A nanobody against a tetratricopeptide repeat protein from Thermoprotei

Our starting design is a 114-residue nanobody whose three binding loops, the CDRs, rest on a mostly helical surface of the target, a tetratricopeptide repeat protein from Thermoprotei. Every structure and binding effect here is a computed prediction, not an experimental finding.

The target sequence: MEKNESLEEVKQLIDQGKTYYTEGKYSKAEIMYKQALEILKKKYGEHPDVVMVLKKLGLVYEDQGKHFDAENAYKQAQEILRKYSRSGSS

The starting nanobody: QVQLVESGGGLVQVGGSLRLSCVVSGSVSDDYIMGWYRQAPGKRREMVADIVTDDYTEYAGSVKGRFTISRDNAKKTSYLQMNNVKPEDTGVYYCRLFYSGSYWGQGTQVTVSS

A model of the two together, with the target as the first chain:
């Protein structure tokens, strides 16, 4: 029950972030994606859902002109995906 | 080092189908996100679809249900299957690789004619 409520909250945050991003409201999109990211990291750790939100956050940073932050987000996303793939296949 | 090459663009009639391909070359492991973007004349480049794994894909609302992204890791290739195309799908389609930074292909033109 608690996990279902957290997943619904994450889904709502991501949907709100997408809406803000499409509207060009990048600072608001960033806030939504960061909140979703915090919940997902705590719940799943190194997981594709975390990777997807990091990618979205990177795109927000690009459109804000924050290129260093965007590169860092993409690097984190790839490192998590690499660890996820290796831990599953070892 | 890393290079992306799109292919499969061309002229397609409204309601038709077209399949785009993106081949990744260079020393790249399979732990990357692949995306497809497009740019219509006079518009900003926009996301069309992303794929992390077969179970983790995402689409722009305007293409959901009509386009399908997929990948073949053995061939280091991503595909964008475009079905039921509309005039607004006209543009240059770019594949994008998210790897420790970002890499773009040169793009392939898709033109939807009535």
């Amino acid at each position: 029950m608690e996990k279902n409520e957290s997943l619904e909250e994450v889904k709502q945050l991501i949907d709100q972030g997408k809406t803000y991003y499409t509207e060009g409201k990048y600072s608001k999109a960033e806030i939504m994606y960061k909140q979703a990211l915090e919940i997902l990291k705590k719940k799943y750790g190194e997981h594709p859902d975390v990777v997807m939100v990091l990618k979205k956050l990177g795109l927000v940073y690009e459109d804000q002109g924050k290129h260093f932050d965007a590169e860092n987000a993409y690097k984190q996303a790839q490192e998590i995906l690499r660890k996820y793939s290796r831990s599953g296949s070892s | 080092q890393v290079q992306l090459v799109e292919s499969g663009g061309g002229l397609v009639q409204v309601g038709g189908s077209l399949r785009l391909s993106c081949v990744v070359s260079g020393s790249v492991s399979d732990d990357y996100i692949m995306g497809w973007y497009r740019q219509a004349p006079g518009k900003r480049r926009e996301m069309v679809a992303d794929i992390v794994t077969d179970d983790y894909t995402e689409y722009a609302g305007s293409v959901k249900g009509r386009f399908t992204i997929s990948r073949d890791n053995a061939k280091k290739t991503s595909y964008l299957q475009m079905n039921n195309v509309k005039p607004e799908d006209t543009g240059v389609y770019y594949c994008r690789l998210f790897y420790s930074g970002s890499y773009w292909g040169q793009g392939t033109q898709v033109t939807v004619s009535s």

Numbering runs sequentially along each chain, without an antibody scheme. In CDR1, D31 forms a salt bridge with target R82, and I33 lies against target V51 and K55. In CDR2, D50 pairs with target K55 and E58 with target K18 and K56, while V52 nestles among target V51, M52 and L81, and Y56 covers target H47 and P48. In CDR3, R96 pairs with target E62, F98 rests on target K55, L59 and Y74, and Y99 and the backbone of S100 meet target Q78. Each candidate is built from and compared with the best design so far, the baseline.

If you try F98W in CDR3, what would you anticipate for binding? A predicted improvement. Tryptophan keeps the contacts with target K55 and Y74 but gives up L59. Its broader ring may cover the lysine's hydrocarbon stem and the tyrosine better. W98 joins the baseline.

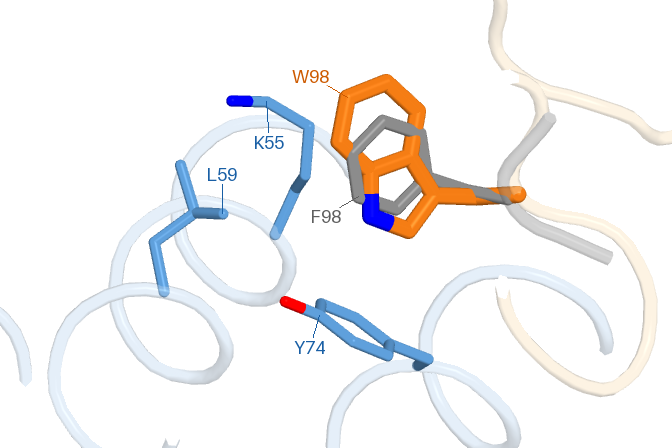
F98W beside target K55, L59 and Y74, with the old side chain gray, the new one orange and target residues blue. In every panel, a dashed line is a polar contact in that particular model; the description keeps to bonds found in a majority of the models.

What do E58Y in CDR2 and Y99S in CDR3 do to the strength of the complex? They are predicted to weaken it. Position 58 trades its salt bridges to target K18 and K56 for a hydrogen bond to target D49, and the small serine scarcely reaches target Q78. Either loss could be responsible.

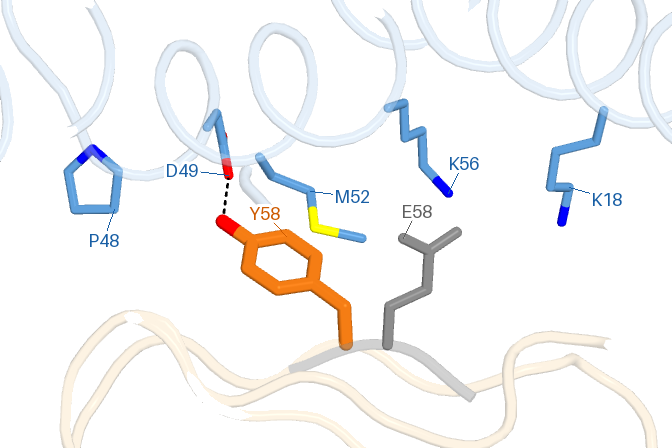
E58Y among target K18, D49, M52 and K56.

How would you characterise W98E with S100H, both in CDR3? Predicted binding is impaired. Glutamate still touches target K55 and Y74 and adds a salt bridge to the lysine, but the ring is gone, and position 100 loses its backbone hydrogen bond to target Q78. The new charge pair apparently cannot offset the losses.

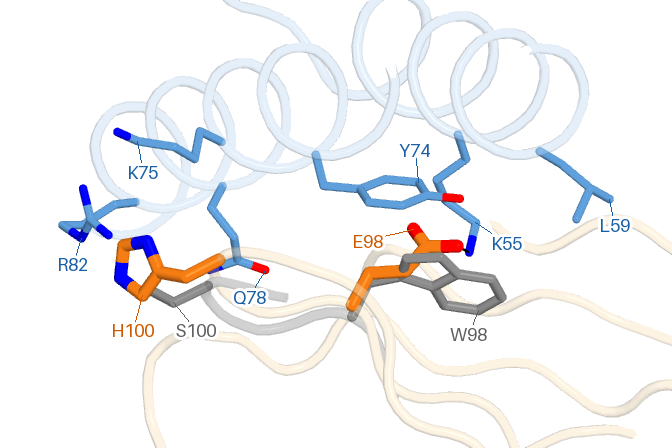
W98E and S100H with target K55, Y74, K75, Q78 and R82.

Suppose we introduce Y56T in CDR2: what happens to binding? It is predicted to fall sharply. The baseline's tyrosine hydrogen-bonds to target H47 and lies across H47, P48 and D49. With threonine, the nanobody cannot be placed reliably, so the new contacts are unknown. A short side chain plausibly cannot span this patch.

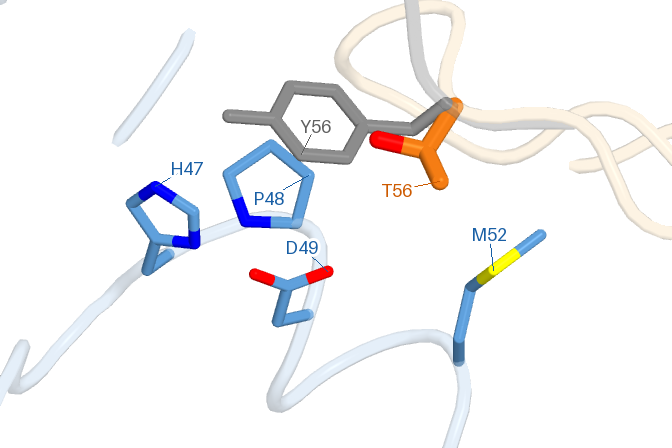
Y56T laid onto the earlier design's pose, near target H47, P48 and D49.

What would you expect from T57A, next door in CDR2? Essentially no change in predicted binding. Threonine only grazes target M52, and alanine makes no lasting contact, so there seems little to lose. The baseline keeps T57.

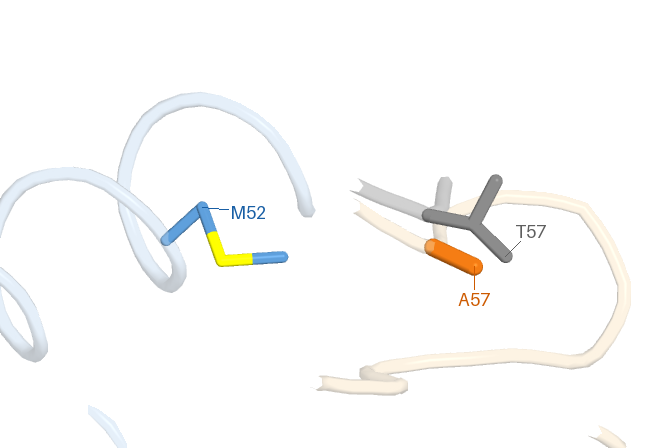
T57A next to target M52.

What do D31E and Y32W in CDR1 do to the complex? They weaken it, as modelled. Glutamate keeps the charge but loses the salt bridge to target R82 and the hydrogen bond to Q78, lying against L81 and S85. Tryptophan, like the tyrosine before it, hardly meets target L81. Keeping a charge need not keep its partner, though we cannot separate these mutations.

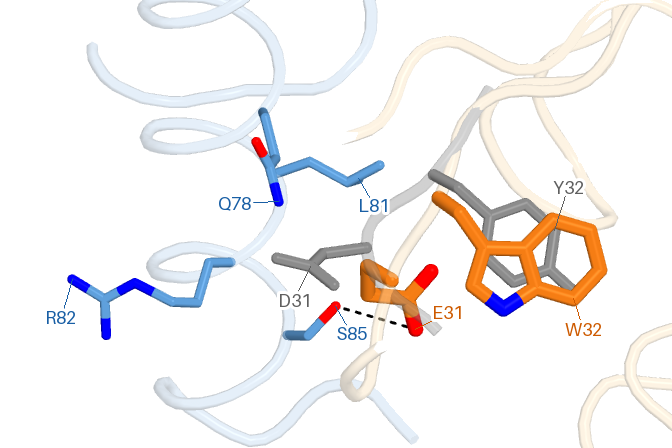
D31E and Y32W with target Q78, L81, R82 and S85.

How does G101R in CDR3 come out? With improved predicted binding. Glycine has no stable contact, whereas arginine reaches target E71, and the binder's S100 now leans on target K75. A long, positive side chain plausibly suits the acidic neighbour, although no salt bridge appears. R101 is carried forward.

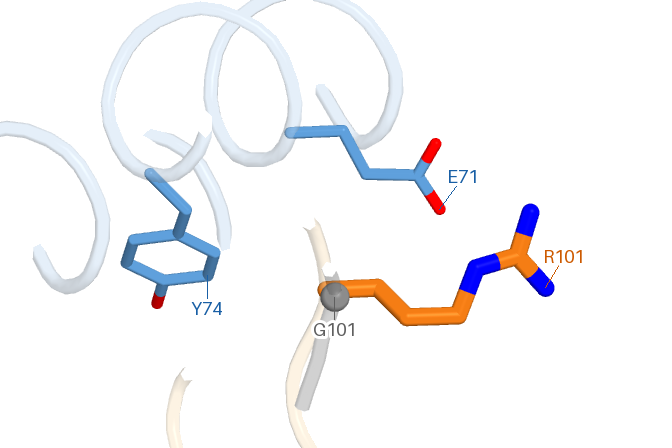
G101R near target E71 and Y74.

Say we make T53F in CDR2: where does binding go? Down, in the prediction. Threonine only brushes target P48 and L81, while phenylalanine presses against both and reaches Y84. However, binder Y56 leaves target H47, hydrogen-bonding to D49 instead, and binder V52 loses target P48. The ring seems to gain contacts at its neighbours' expense.

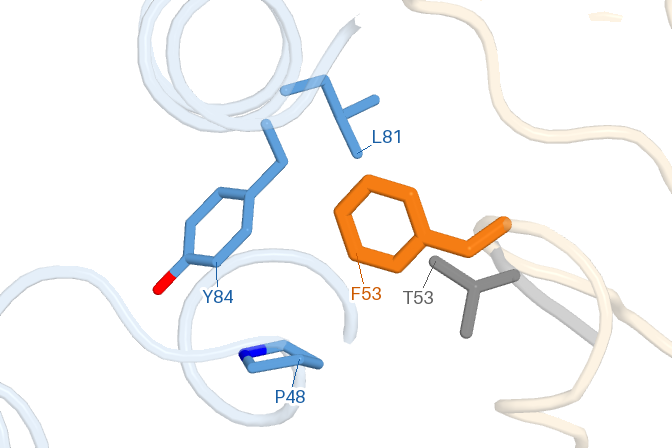
T53F with target P48, L81 and Y84.

If you try W98F and R101S together in CDR3, what do you anticipate? A predicted decline. Phenylalanine regains target L59 but reverses an earlier improvement. Serine falls almost out of reach of target E71, and binder S100 loses target K75. Both mutations may contribute.

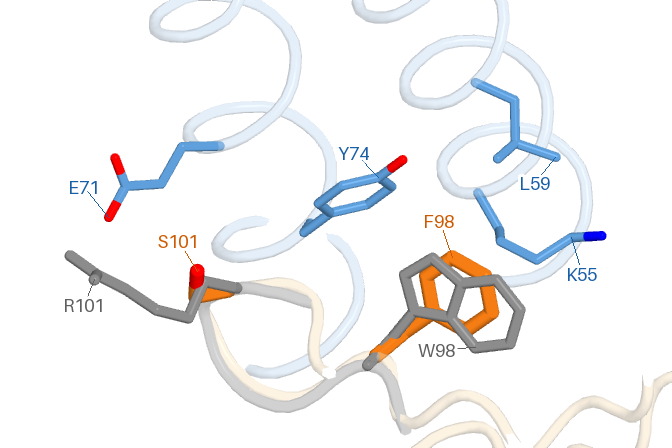
W98F and R101S with target K55, L59, E71 and Y74.

What does T57I in CDR2 do to the strength of the complex? It lowers the computed strength. Isoleucine skims target M52 just as threonine does, while binder V52 slips off target P48. Since alanine is tolerated here, the extra bulk may be shifting the loop.

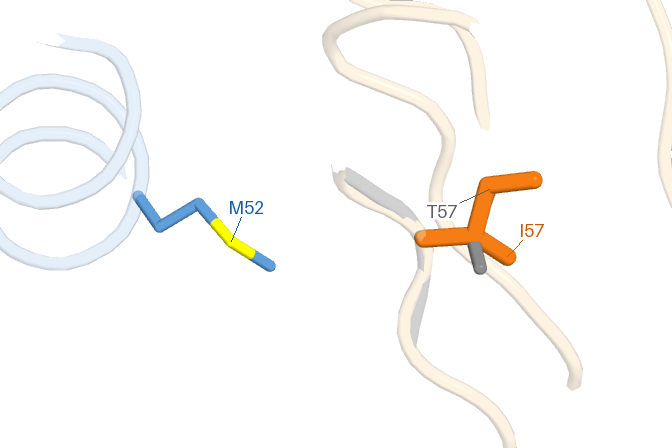
T57I next to target M52.

How would you characterise R101K in CDR3? Predicted binding is about unchanged. Lysine rests on target E71 as arginine does, though binder S100 loses target K75. Either long, positive side chain appears to serve, and the baseline retains R101.

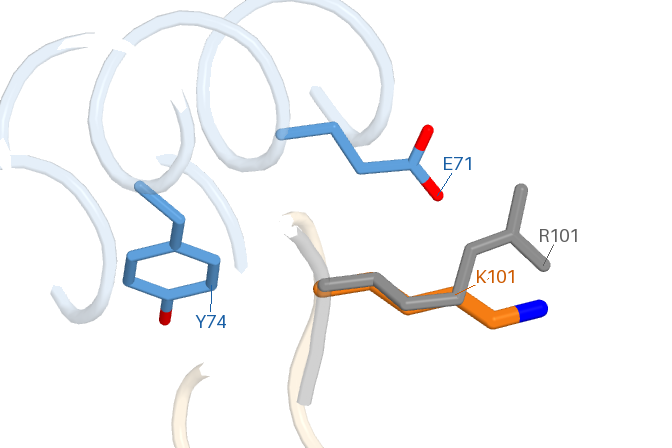
R101K near target E71 and Y74.

Suppose we combine V28I in CDR1 with T53F in CDR2: what happens? Modelled binding decreases. Neither residue at 28 holds a target contact. Phenylalanine again meets target P48, L81 and Y84, while binder V52 loses target P48 and L81, and binder Y56 loses its hydrogen bond to target H47. This resembles T53F alone, and V28I does not rescue it.

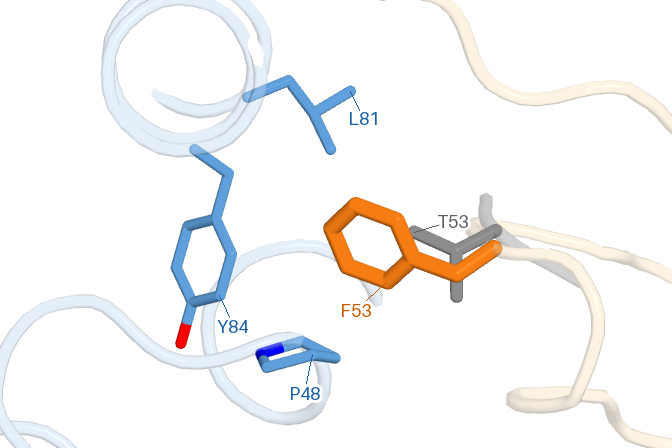
T53F beside target P48, L81 and Y84.

What would you expect from D31Y in CDR1 with Y56H in CDR2? Essentially no predicted change. Y31 lies along target L81, R82 and S85 without aspartate's polar bonds, H56 keeps only target P48, and binder S100 loses its hydrogen bonds to target Q78. Binder T53 does settle onto target P48, and the new rings may compensate, but the contacts do not fully explain the tolerance. Neither mutation is kept.

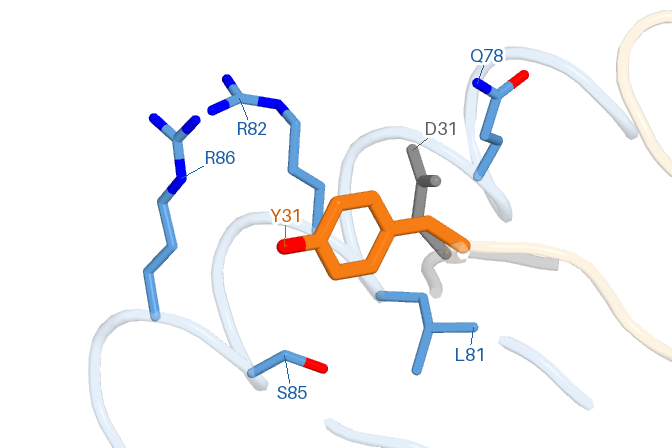
D31Y with target Q78, L81, R82 and S85.

What does Y99F in CDR3 do to the complex? It is predicted to weaken it. Both rings lie against target Q78, but binder S100 loses a hydrogen bond to that glutamine. The tyrosine hydroxyl may help position the loop, although it shows no bond of its own to the target.

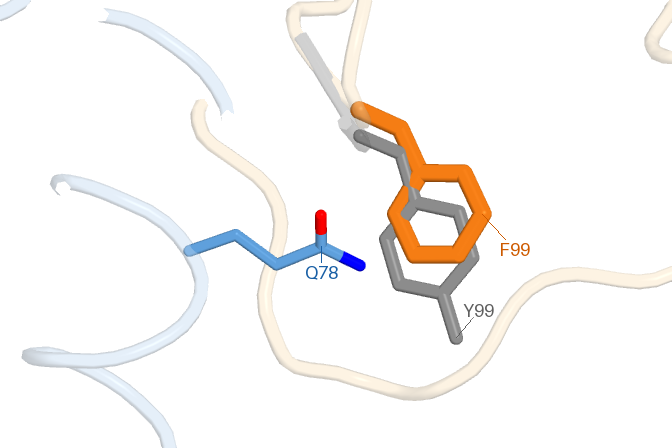
Y99F beside target Q78.

How do D54P in CDR2 and S100G in CDR3 come out together? With improved computed binding. Position 54 has no steady contact before or after. Glycine keeps the backbone hydrogen bond to target Q78 but drops serine's other contacts with K75 and Q78, so contacts do not explain the gain. Proline may stiffen its loop, or glycine may ease a turn. Both enter the baseline.

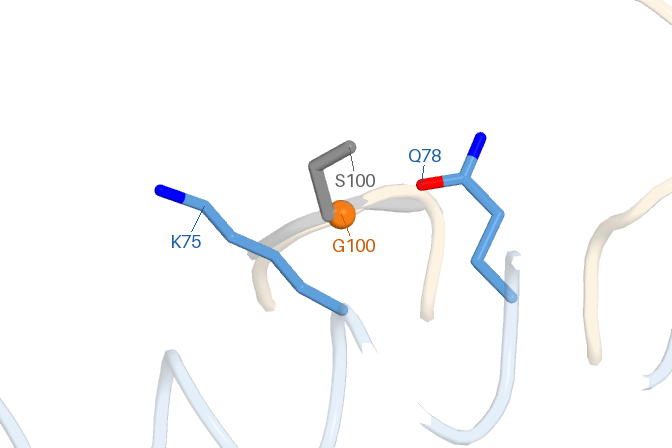
S100G with target K75 and Q78.

Say we introduce T53Y in CDR2: what happens to binding? It is expected to decrease. Where threonine hardly touches the target, tyrosine reaches the backbone of target S89 with a hydrogen bond. Yet binder V52 again loses target P48, and binder Y56 its hydrogen bond to target H47, suggesting the same crowding as with phenylalanine.

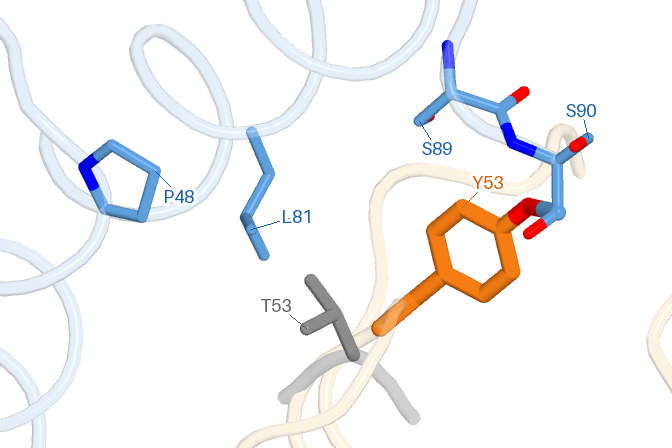
T53Y with target P48, L81, S89 and S90.

If you try D31I in CDR1 with R96S in CDR3, what do you anticipate? A large predicted decline. Isoleucine touches target L81 and S85 and makes a backbone hydrogen bond to Q78, but cannot pair with R82. Serine loses the salt bridge to target E62 and has no lasting contact. Since an earlier candidate tolerates losing D31, R96S is the likelier cause, but it is never tested alone.

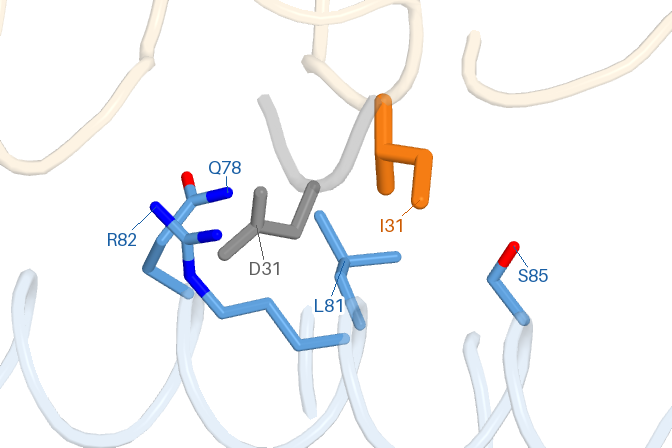
D31I with target Q78, L81, R82 and S85.

What does S102N in CDR3 do to the strength of the complex? It weakens it, by prediction. Serine sits against target Y74, whereas asparagine hydrogen-bonds to target E62 instead. That bond may not repay the lost packing and the cost of stripping water from polar groups.

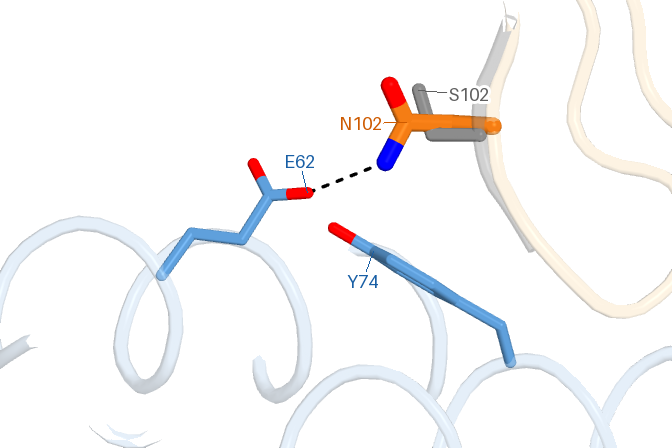
S102N with target E62 and Y74.

The best design overall carries D54P, F98W, S100G and G101R. It is predicted to bind far better than the start, and its interface is modelled with confidence.

Its sequence: QVQLVESGGGLVQVGGSLRLSCVVSGSVSDDYIMGWYRQAPGKRREMVADIVTPDYTEYAGSVKGRFTISRDNAKKTSYLQMNNVKPEDTGVYYCRLWYGRSYWGQGTQVTVSS

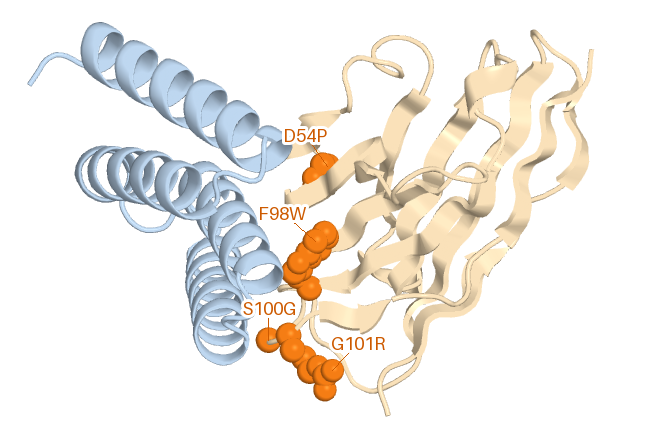
The whole final complex, with the target pale blue, the binder pale orange and side chains that differ from the start as orange spheres.

So what does this target want from a binder? The predictions favor complementary charges around a hydrophobic patch. Binder R96 pairs with target E62, D50 with target K55, E58 with target K18 and K56, and D31 with target R82, though that last pairing appears replaceable. Binder I33 and V52 supply compact hydrophobic packing around target V51.

They also favor rings at particular binder positions: tryptophan at 98 against target K55 and Y74, tyrosine at 99 against target Q78, and tyrosine at 56 over target H47 and P48, where histidine is tolerated alongside D31Y. Position 101 does best with arginine or lysine facing target E71, and proline at 54 with glycine at 100 is favored as a pair.

The predictions argue against aromatic bulk at binder position 53, threonine at 56, isoleucine at 57, phenylalanine at 99 and asparagine at 102, and against removing the charges at 31 and 96 together. On this surface, they tend to disfavor a new contact when it displaces an established one.